User: What chemical problem does this site on bacterial phosphopantetheine adenylyltransferase pose?

Target: MSTALYPGTFDPVTKGHLDVLSRACSLFDRVVVAISEGNNSKDTLFDAPTRVRLVEENLGEHPNASVESFCGLLVDYAMEKKASVLVRGLRAVSDFEYEFQMAQMNRHLDSNIETIFLMPNEKYFYTSSQLIKQVHLFGKRETDLVPENVLSALREINRFDRGEDPV

Starting minibinder: SKTLDEILKYIGFISFQLLMRDPELLADFMRKMYKAERKFNKKYNKLIKEGGSEEEIKEAYKKLHKDMKKVIREANQKYFEKKAAQ

Modelled complex:
Amino acid sequence: MSTALYPGTFDPVTKGHLDVLSRACSLFDRVVVAISEGNNSKDTLFDAPTRVRLVEENLGEHPNASVESFCGLLVDYAMEKKASVLVRGLRAVSDFEYEFQMAQMNRHLDSNIETIFLMPNEKYFYTSSQLIKQVHLFGKRETDLVPENVLSALREINRFDRGEDPV
Amino acid sequence: SKTLDEILKYIGFISFQLLMRDPELLADFMRKMYKAERKFNKKYNKLIKEGGSEEEIKEAYKKLHKDMKKVIREANQKYFEKKAAQ
Repeated sequence: MSTALYPGTFDPVTKGHLDVLSRACSLFDRVVVAISEGNNSKDTLFDAPTRVRLVEENLGEHPNASVESFCGLLVDYAMEKKASVLVRGLRAVSDFEYEFQMAQMNRHLDSNIETIFLMPNEKYFYTSSQLIKQVHLFGKRETDLVPENVLSALREINRFDRGEDPV
Repeated sequence: SKTLDEILKYIGFISFQLLMRDPELLADFMRKMYKAERKFNKKYNKLIKEGGSEEEIKEAYKKLHKDMKKVIREANQKYFEKKAAQ
């Protein structure tokens, strides 16, 4: 039985993330979306429980997928879950250099861990959670690059931040 | 469960550990990936400078995506050719 972890911040989850998840679910017996809690980082738009919920609500077509949050070293969490594969999405080569360094470190810490890179569909290749946050928070048009529950969550933030200068 | 060979038939898959075992393959892979990125950056910067349309920018990303998939596929093929020769 093969278990893969798909780690990340998912702040918020995008259709690009879900496309990579779908590809991973076709390759492995189990896929766990592993949401990094950080130290309750003030740098995330959504807190960890919210990020977990937003992903969880989009798992319906993948019975072999689940989502959990974790803290601490990813390699320790992978050992706990008896996962031997990390799945990462890949959008640009400069991200790839960083991802190689991280994969090398994780392999050094646990030689049984393999990192696999999956490219999302070209429609989602140029998007990121950071771009989605910037477009939404600065009053740009809502996009079809995120699932509907994420759009709703983003609208909720804008409703509470009505005094924010959009320009 | 799928074999590594079956997994590598999915476009966009690469195993980092396999490339790490062969410095010449890793170096060749990285050189070709950087070449694809340089070609994209040239096109993207020109489009931004000249006011390229959203469709032209999407096509530049689509080309990069295609080029990177080709480099990945080539690296996988070279790995299995070397493995079969052992």

Model: A binder has to cover hydrophobic side chains spread over helices, a strand and loops, while accommodating the charges and backbone polar groups among them. All structures and binding effects here are computed predictions, not measurements. Each mutant is compared with the parent, the best design so far.

User: What happens with binder mutations F13->Y and E37->L?

Model: F13 rests on target I116 and L118, and E37 on target V93. The pair is predicted to impair binding. No reliable pose emerges, so neither the added hydroxyl nor the lost charge can be singled out.

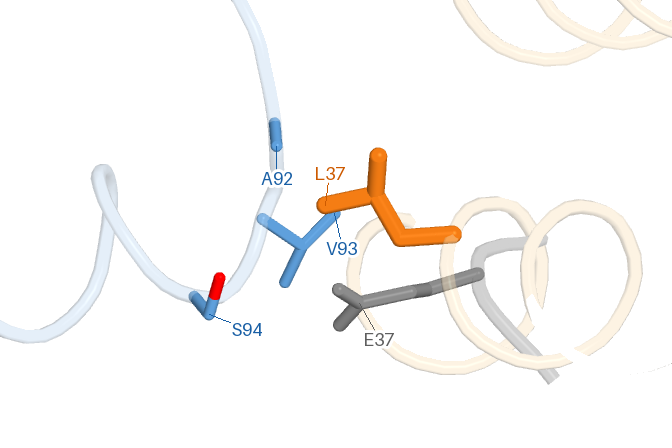
E37->L overlaid on the parent's pose, with the old side chain gray, the new one orange, and target A92, V93 and S94 blue. The close-ups each come from a single predicted structure, whose polar contacts are dashed; the discussion ignores those that don't recur across predictions.

User: And L18->V with F29->S?

Model: L18 grazes target E114, while F29 lies against target F100. The modelled interaction gets weaker, and the binder's placement is uncertain. Losing an aromatic contact may contribute.

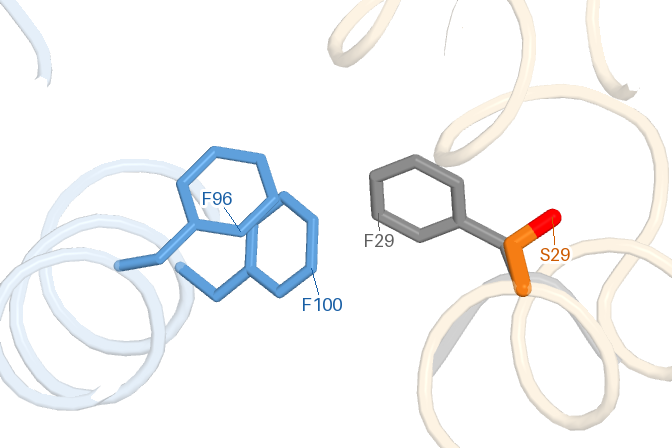
F29->S overlaid on the parent's pose, near target F96 and F100.

User: What about Y61->D alone?

Model: Y61 leans on target Y126. Aspartate gives a predicted loss, with no dependable pose. A short carboxylate is probably a poor substitute for a ring against this aromatic loop.

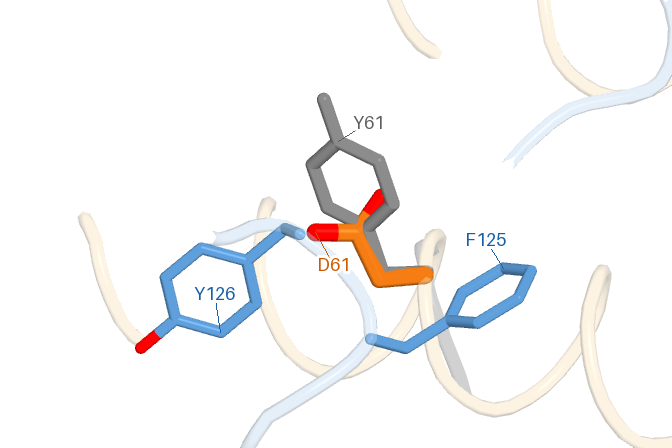
Y61->D superposed on the parent, beside target F125 and Y126.

User: How do F29->E and Y61->K fare?

Model: The original rings meet target F100 and Y126, respectively. Replacing them is computed to be unfavorable. The geometry is unresolved, but both mutations plausibly trade nonpolar packing for charges that prefer water.

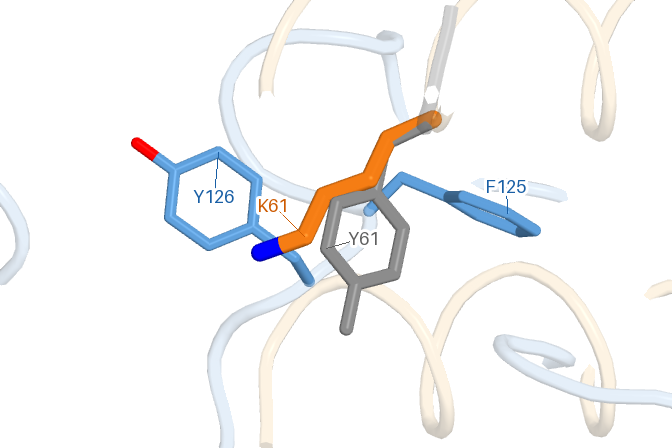
Y61->K superposed on the parent, beside target F125 and Y126.

User: What of Q17->I with E37->S?

Model: Q17 touches target R107 and E114 and hydrogen-bonds to the target's S111 backbone; E37 touches target V93. The pair is predicted to be harmless but no help, so the parent stays. I17 only brushes target E114 and S37 has no lasting partner, suggesting the old contacts are dispensable in this combination.

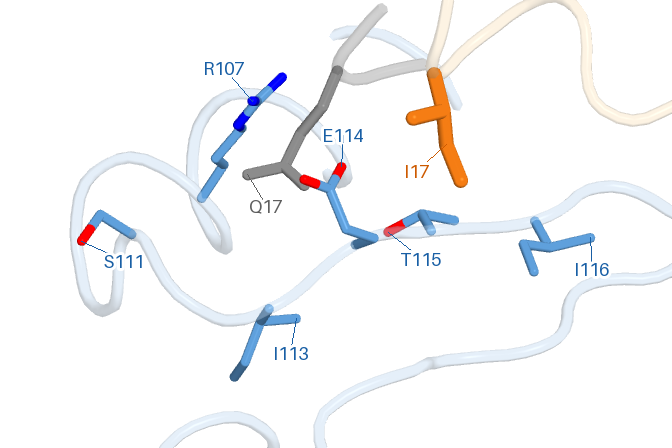
Q17->I near target R107, S111 and E114.

User: And Q17->M by itself?

Model: This removes the same amide from beside target R107, S111 and E114. It is predicted to be harmful. Without a trustworthy pose, contacts cannot explain the difference from the isoleucine mutant.

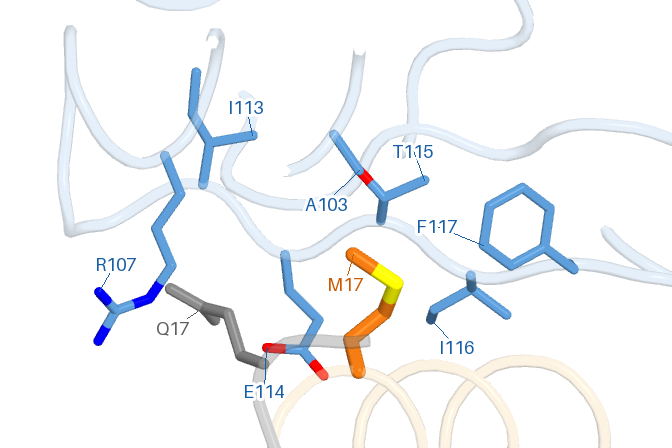
Q17->M overlaid on the parent's pose, near target R107 and E114.

User: What do I14->M and H65->T do?

Model: I14 contacts target F117. H65 nestles among target M119, E122 and F125, hydrogen-bonding to the target's P120 backbone. The result is a predicted loss with uncertain placement. Threonine may be too short to span that loop, though the methionine could also matter.

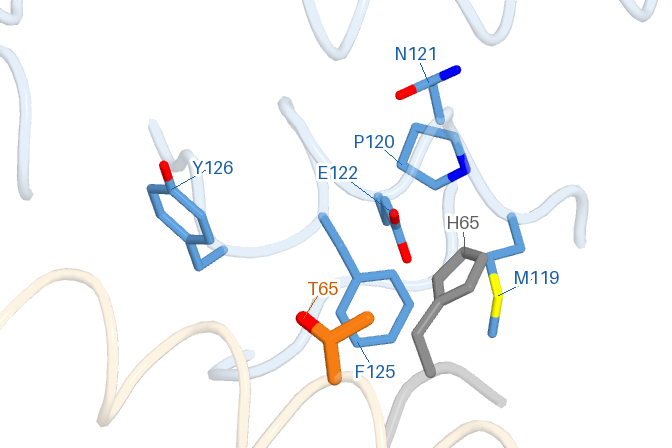
H65->T among target M119, P120, E122 and F125.

User: How about I14->F with S15->I?

Model: In the binder's strand, I14 meets target F117 and S15 hydrogen-bonds to target E114. The modelled interaction weakens, leaving no clear pose. Either the added bulk or the missing hydroxyl could be responsible.

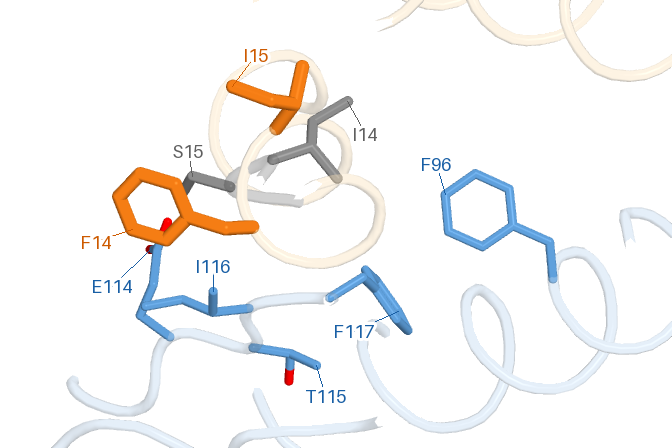
S15->I and I14->F superposed on the parent, along target E114 through F117.

User: And F29->L with Y34->M?

Model: F29 touches target F100, and Y34 hydrogen-bonds to target E97. This mutant is computed to be unfavorable. Its contacts are unsettled, but methionine lacks tyrosine's hydroxyl, a possible cost.

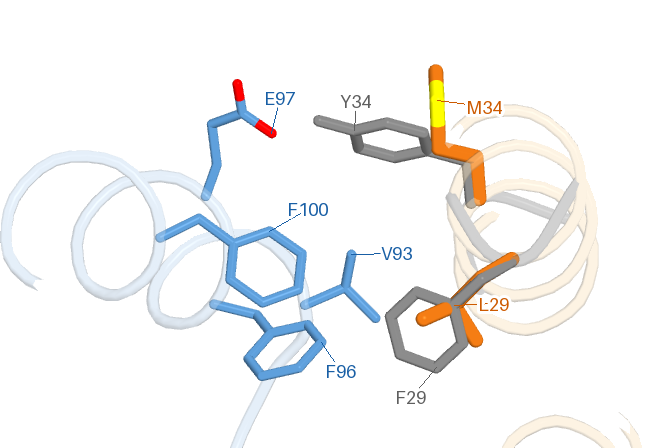
Y34->M and F29->L overlaid on the parent's pose, near target E97 and F100.

User: What follows from Q17->L and M68->K?

Model: Q17 adjoins target R107 and E114, while M68 sits among target L90, V93, M119 and F125. Together the mutations are predicted to impair binding. No convincing pose forms, perhaps partly because burying lysine in that hydrophobic cluster is costly.

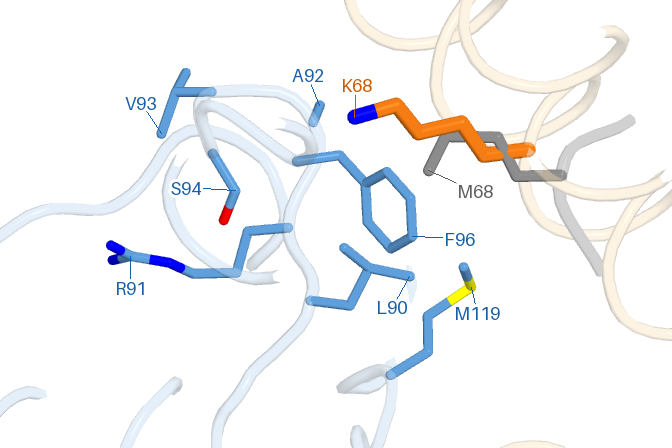
M68->K near target L90, V93 and M119.

User: What does F13->A do?

Model: It removes the ring lying on target I116 and L118. The predicted gain is large, and this mutant becomes the parent. A13 only skims target F117 and L118, but backbone hydrogen bonds appear from binder G12 to target M119 and from binder I14 to target F117. A smaller side chain probably lets the strands approach and pair.

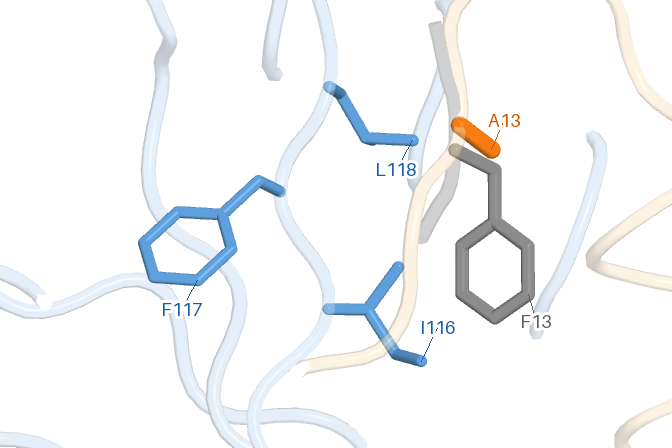
F13->A beside target I116, F117 and L118.

User: On that parent, what about Y34->K and H65->V?

Model: Y34 hydrogen-bonds to target E97, and H65 to the backbone of target P120 and E122. The modelled interaction gets much weaker. K34 forms a salt bridge with target E97, and V65 still touches target E122 and F125 but loses the hydrogen bonds. The new charge pair apparently cannot make up for what is removed.

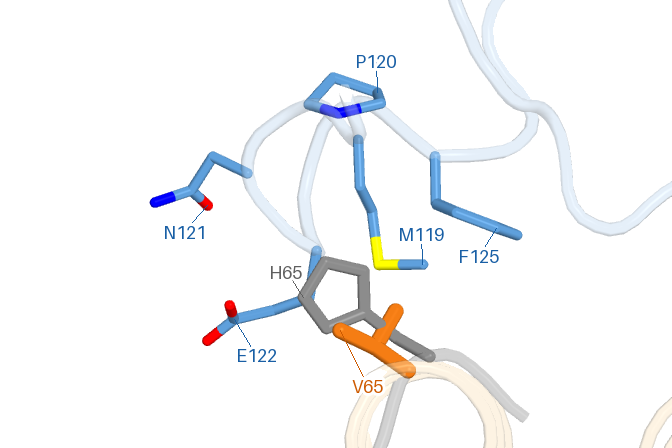
H65->V beside target P120, E122 and F125.

User: And F16->L?

Model: F16 lies against target F100, A103 and Q104, with its backbone bonded to target T115. Leucine brings a large predicted loss. There is no reliable pose to show why.

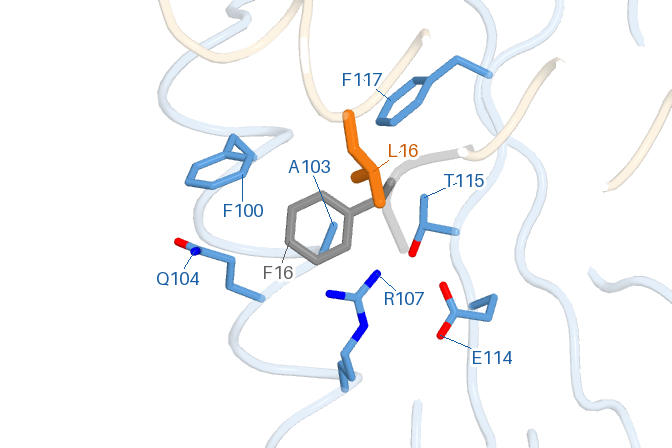
F16->L near target F100, A103, Q104 and T115.

User: What if Y10->K accompanies F16->L?

Model: Y10 hydrogen-bonds to target R23 and touches target L27; F16 sits as just described. The pair is predicted to improve binding and is carried forward. K10 has no persistent partner, L16 keeps most of the ring's contacts, and binder L4 reaches target F28, E114 and I116. Since leucine alone is computed to be unfavorable, Y10->K seems to change its context, perhaps by letting the binder resettle.

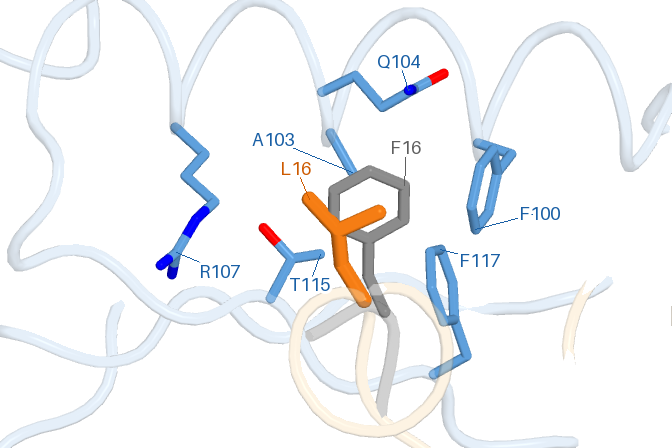
F16->L among target F100, A103, Q104 and R107.

User: How do K2->L and K69->L fare?

Model: K2 makes no stable contact, and K69 hardly reaches target M119. The mutations are predicted to be helpful, and both join the parent. L2 now rests on target L27 and L69 on target M119, while binder G12 regains a backbone bond to target M119 that the previous parent lacks. Leucine plausibly suits these nonpolar partners, though neither mutation is isolated.

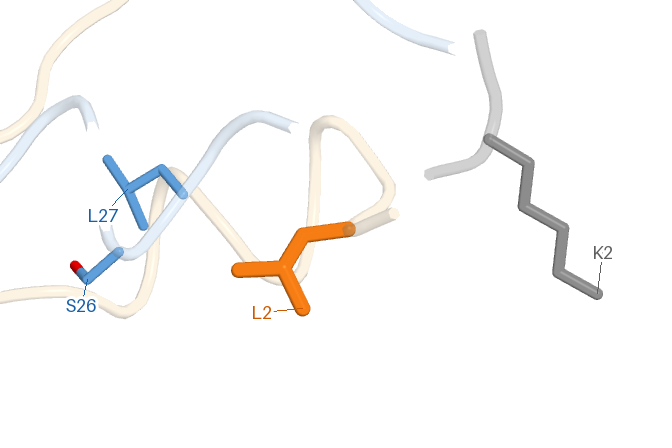
K2->L near target S26 and L27, with the old binder overlaid on the new pose.

User: What about I14->R with Y34->M?

Model: I14 meets target F117 through both packing and a backbone bond; Y34 touches target V93 and hydrogen-bonds to target E97. This mutant is computed to be strongly unfavorable. R14 scarcely contacts target F117, and M34 has no steady partner. Disrupted strand pairing and the missing hydroxyl may both contribute.

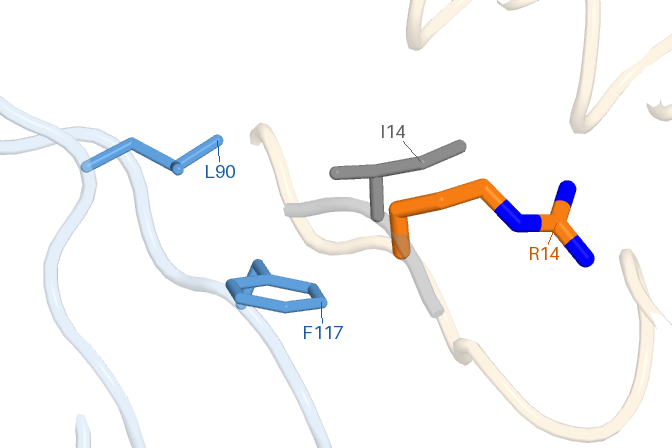
I14->R near target L90 and F117.

User: And I11->P with E37->K?

Model: The I11 backbone hydrogen-bonds to target R23, and E37 to the backbone of target V93. Predicted binding is essentially unchanged, so the parent stays. P11 disengages, while K37 bonds to the backbone of target A92 and S94. The exchanged contacts may roughly balance.

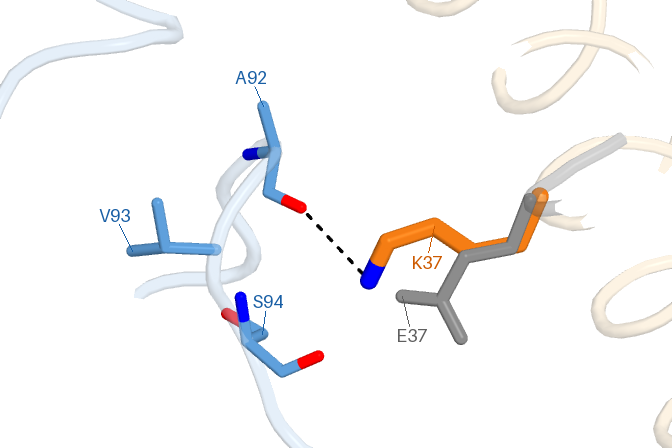
E37->K beside target A92, V93 and S94.

User: Which design ranks best overall?

Model: The one carrying K2->L, Y10->K, F13->A, F16->L and K69->L, with a large predicted gain over the start and a confidently modelled interface.

Its sequence: SLTLDEILKKIGAISLQLLMRDPELLADFMRKMYKAERKFNKKYNKLIKEGGSEEEIKEAYKKLHKDMLKVIREANQKYFEKKAAQ

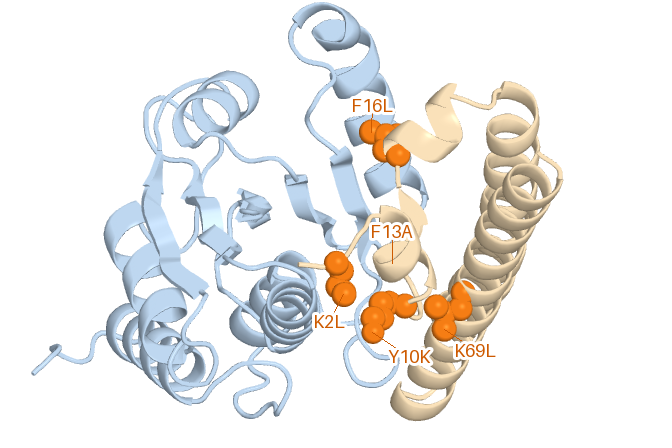
The final complex, with the target pale blue, the binder pale orange, and side chains that differ from the start as orange spheres.

User: What does this target want from a binder?

Model: The predictions favor backbone pairing of binder G12, I14 and L16 with target M119, F117 and T115, helped by a small side chain at binder position 13. Around it they favor nonpolar cover: I14 on target F117, Y61 on target F125 and Y126, M68 on target L90 and M119, and, as a pair, L2 and L69 on target L27 and M119. L16 covers target F96 and F100, but is favored only alongside K10.

They also favor keeping hydrogen-bonding side chains: S15 for target E114, Y34 for target E97 and H65 for the target's loop backbone, although that evidence comes from paired mutations. Binder position 37 appears to accept varied polar residues. The predictions argue against an aromatic ring at binder position 13, a charge at 61 and, less certainly, charges at 14, 29 and 68.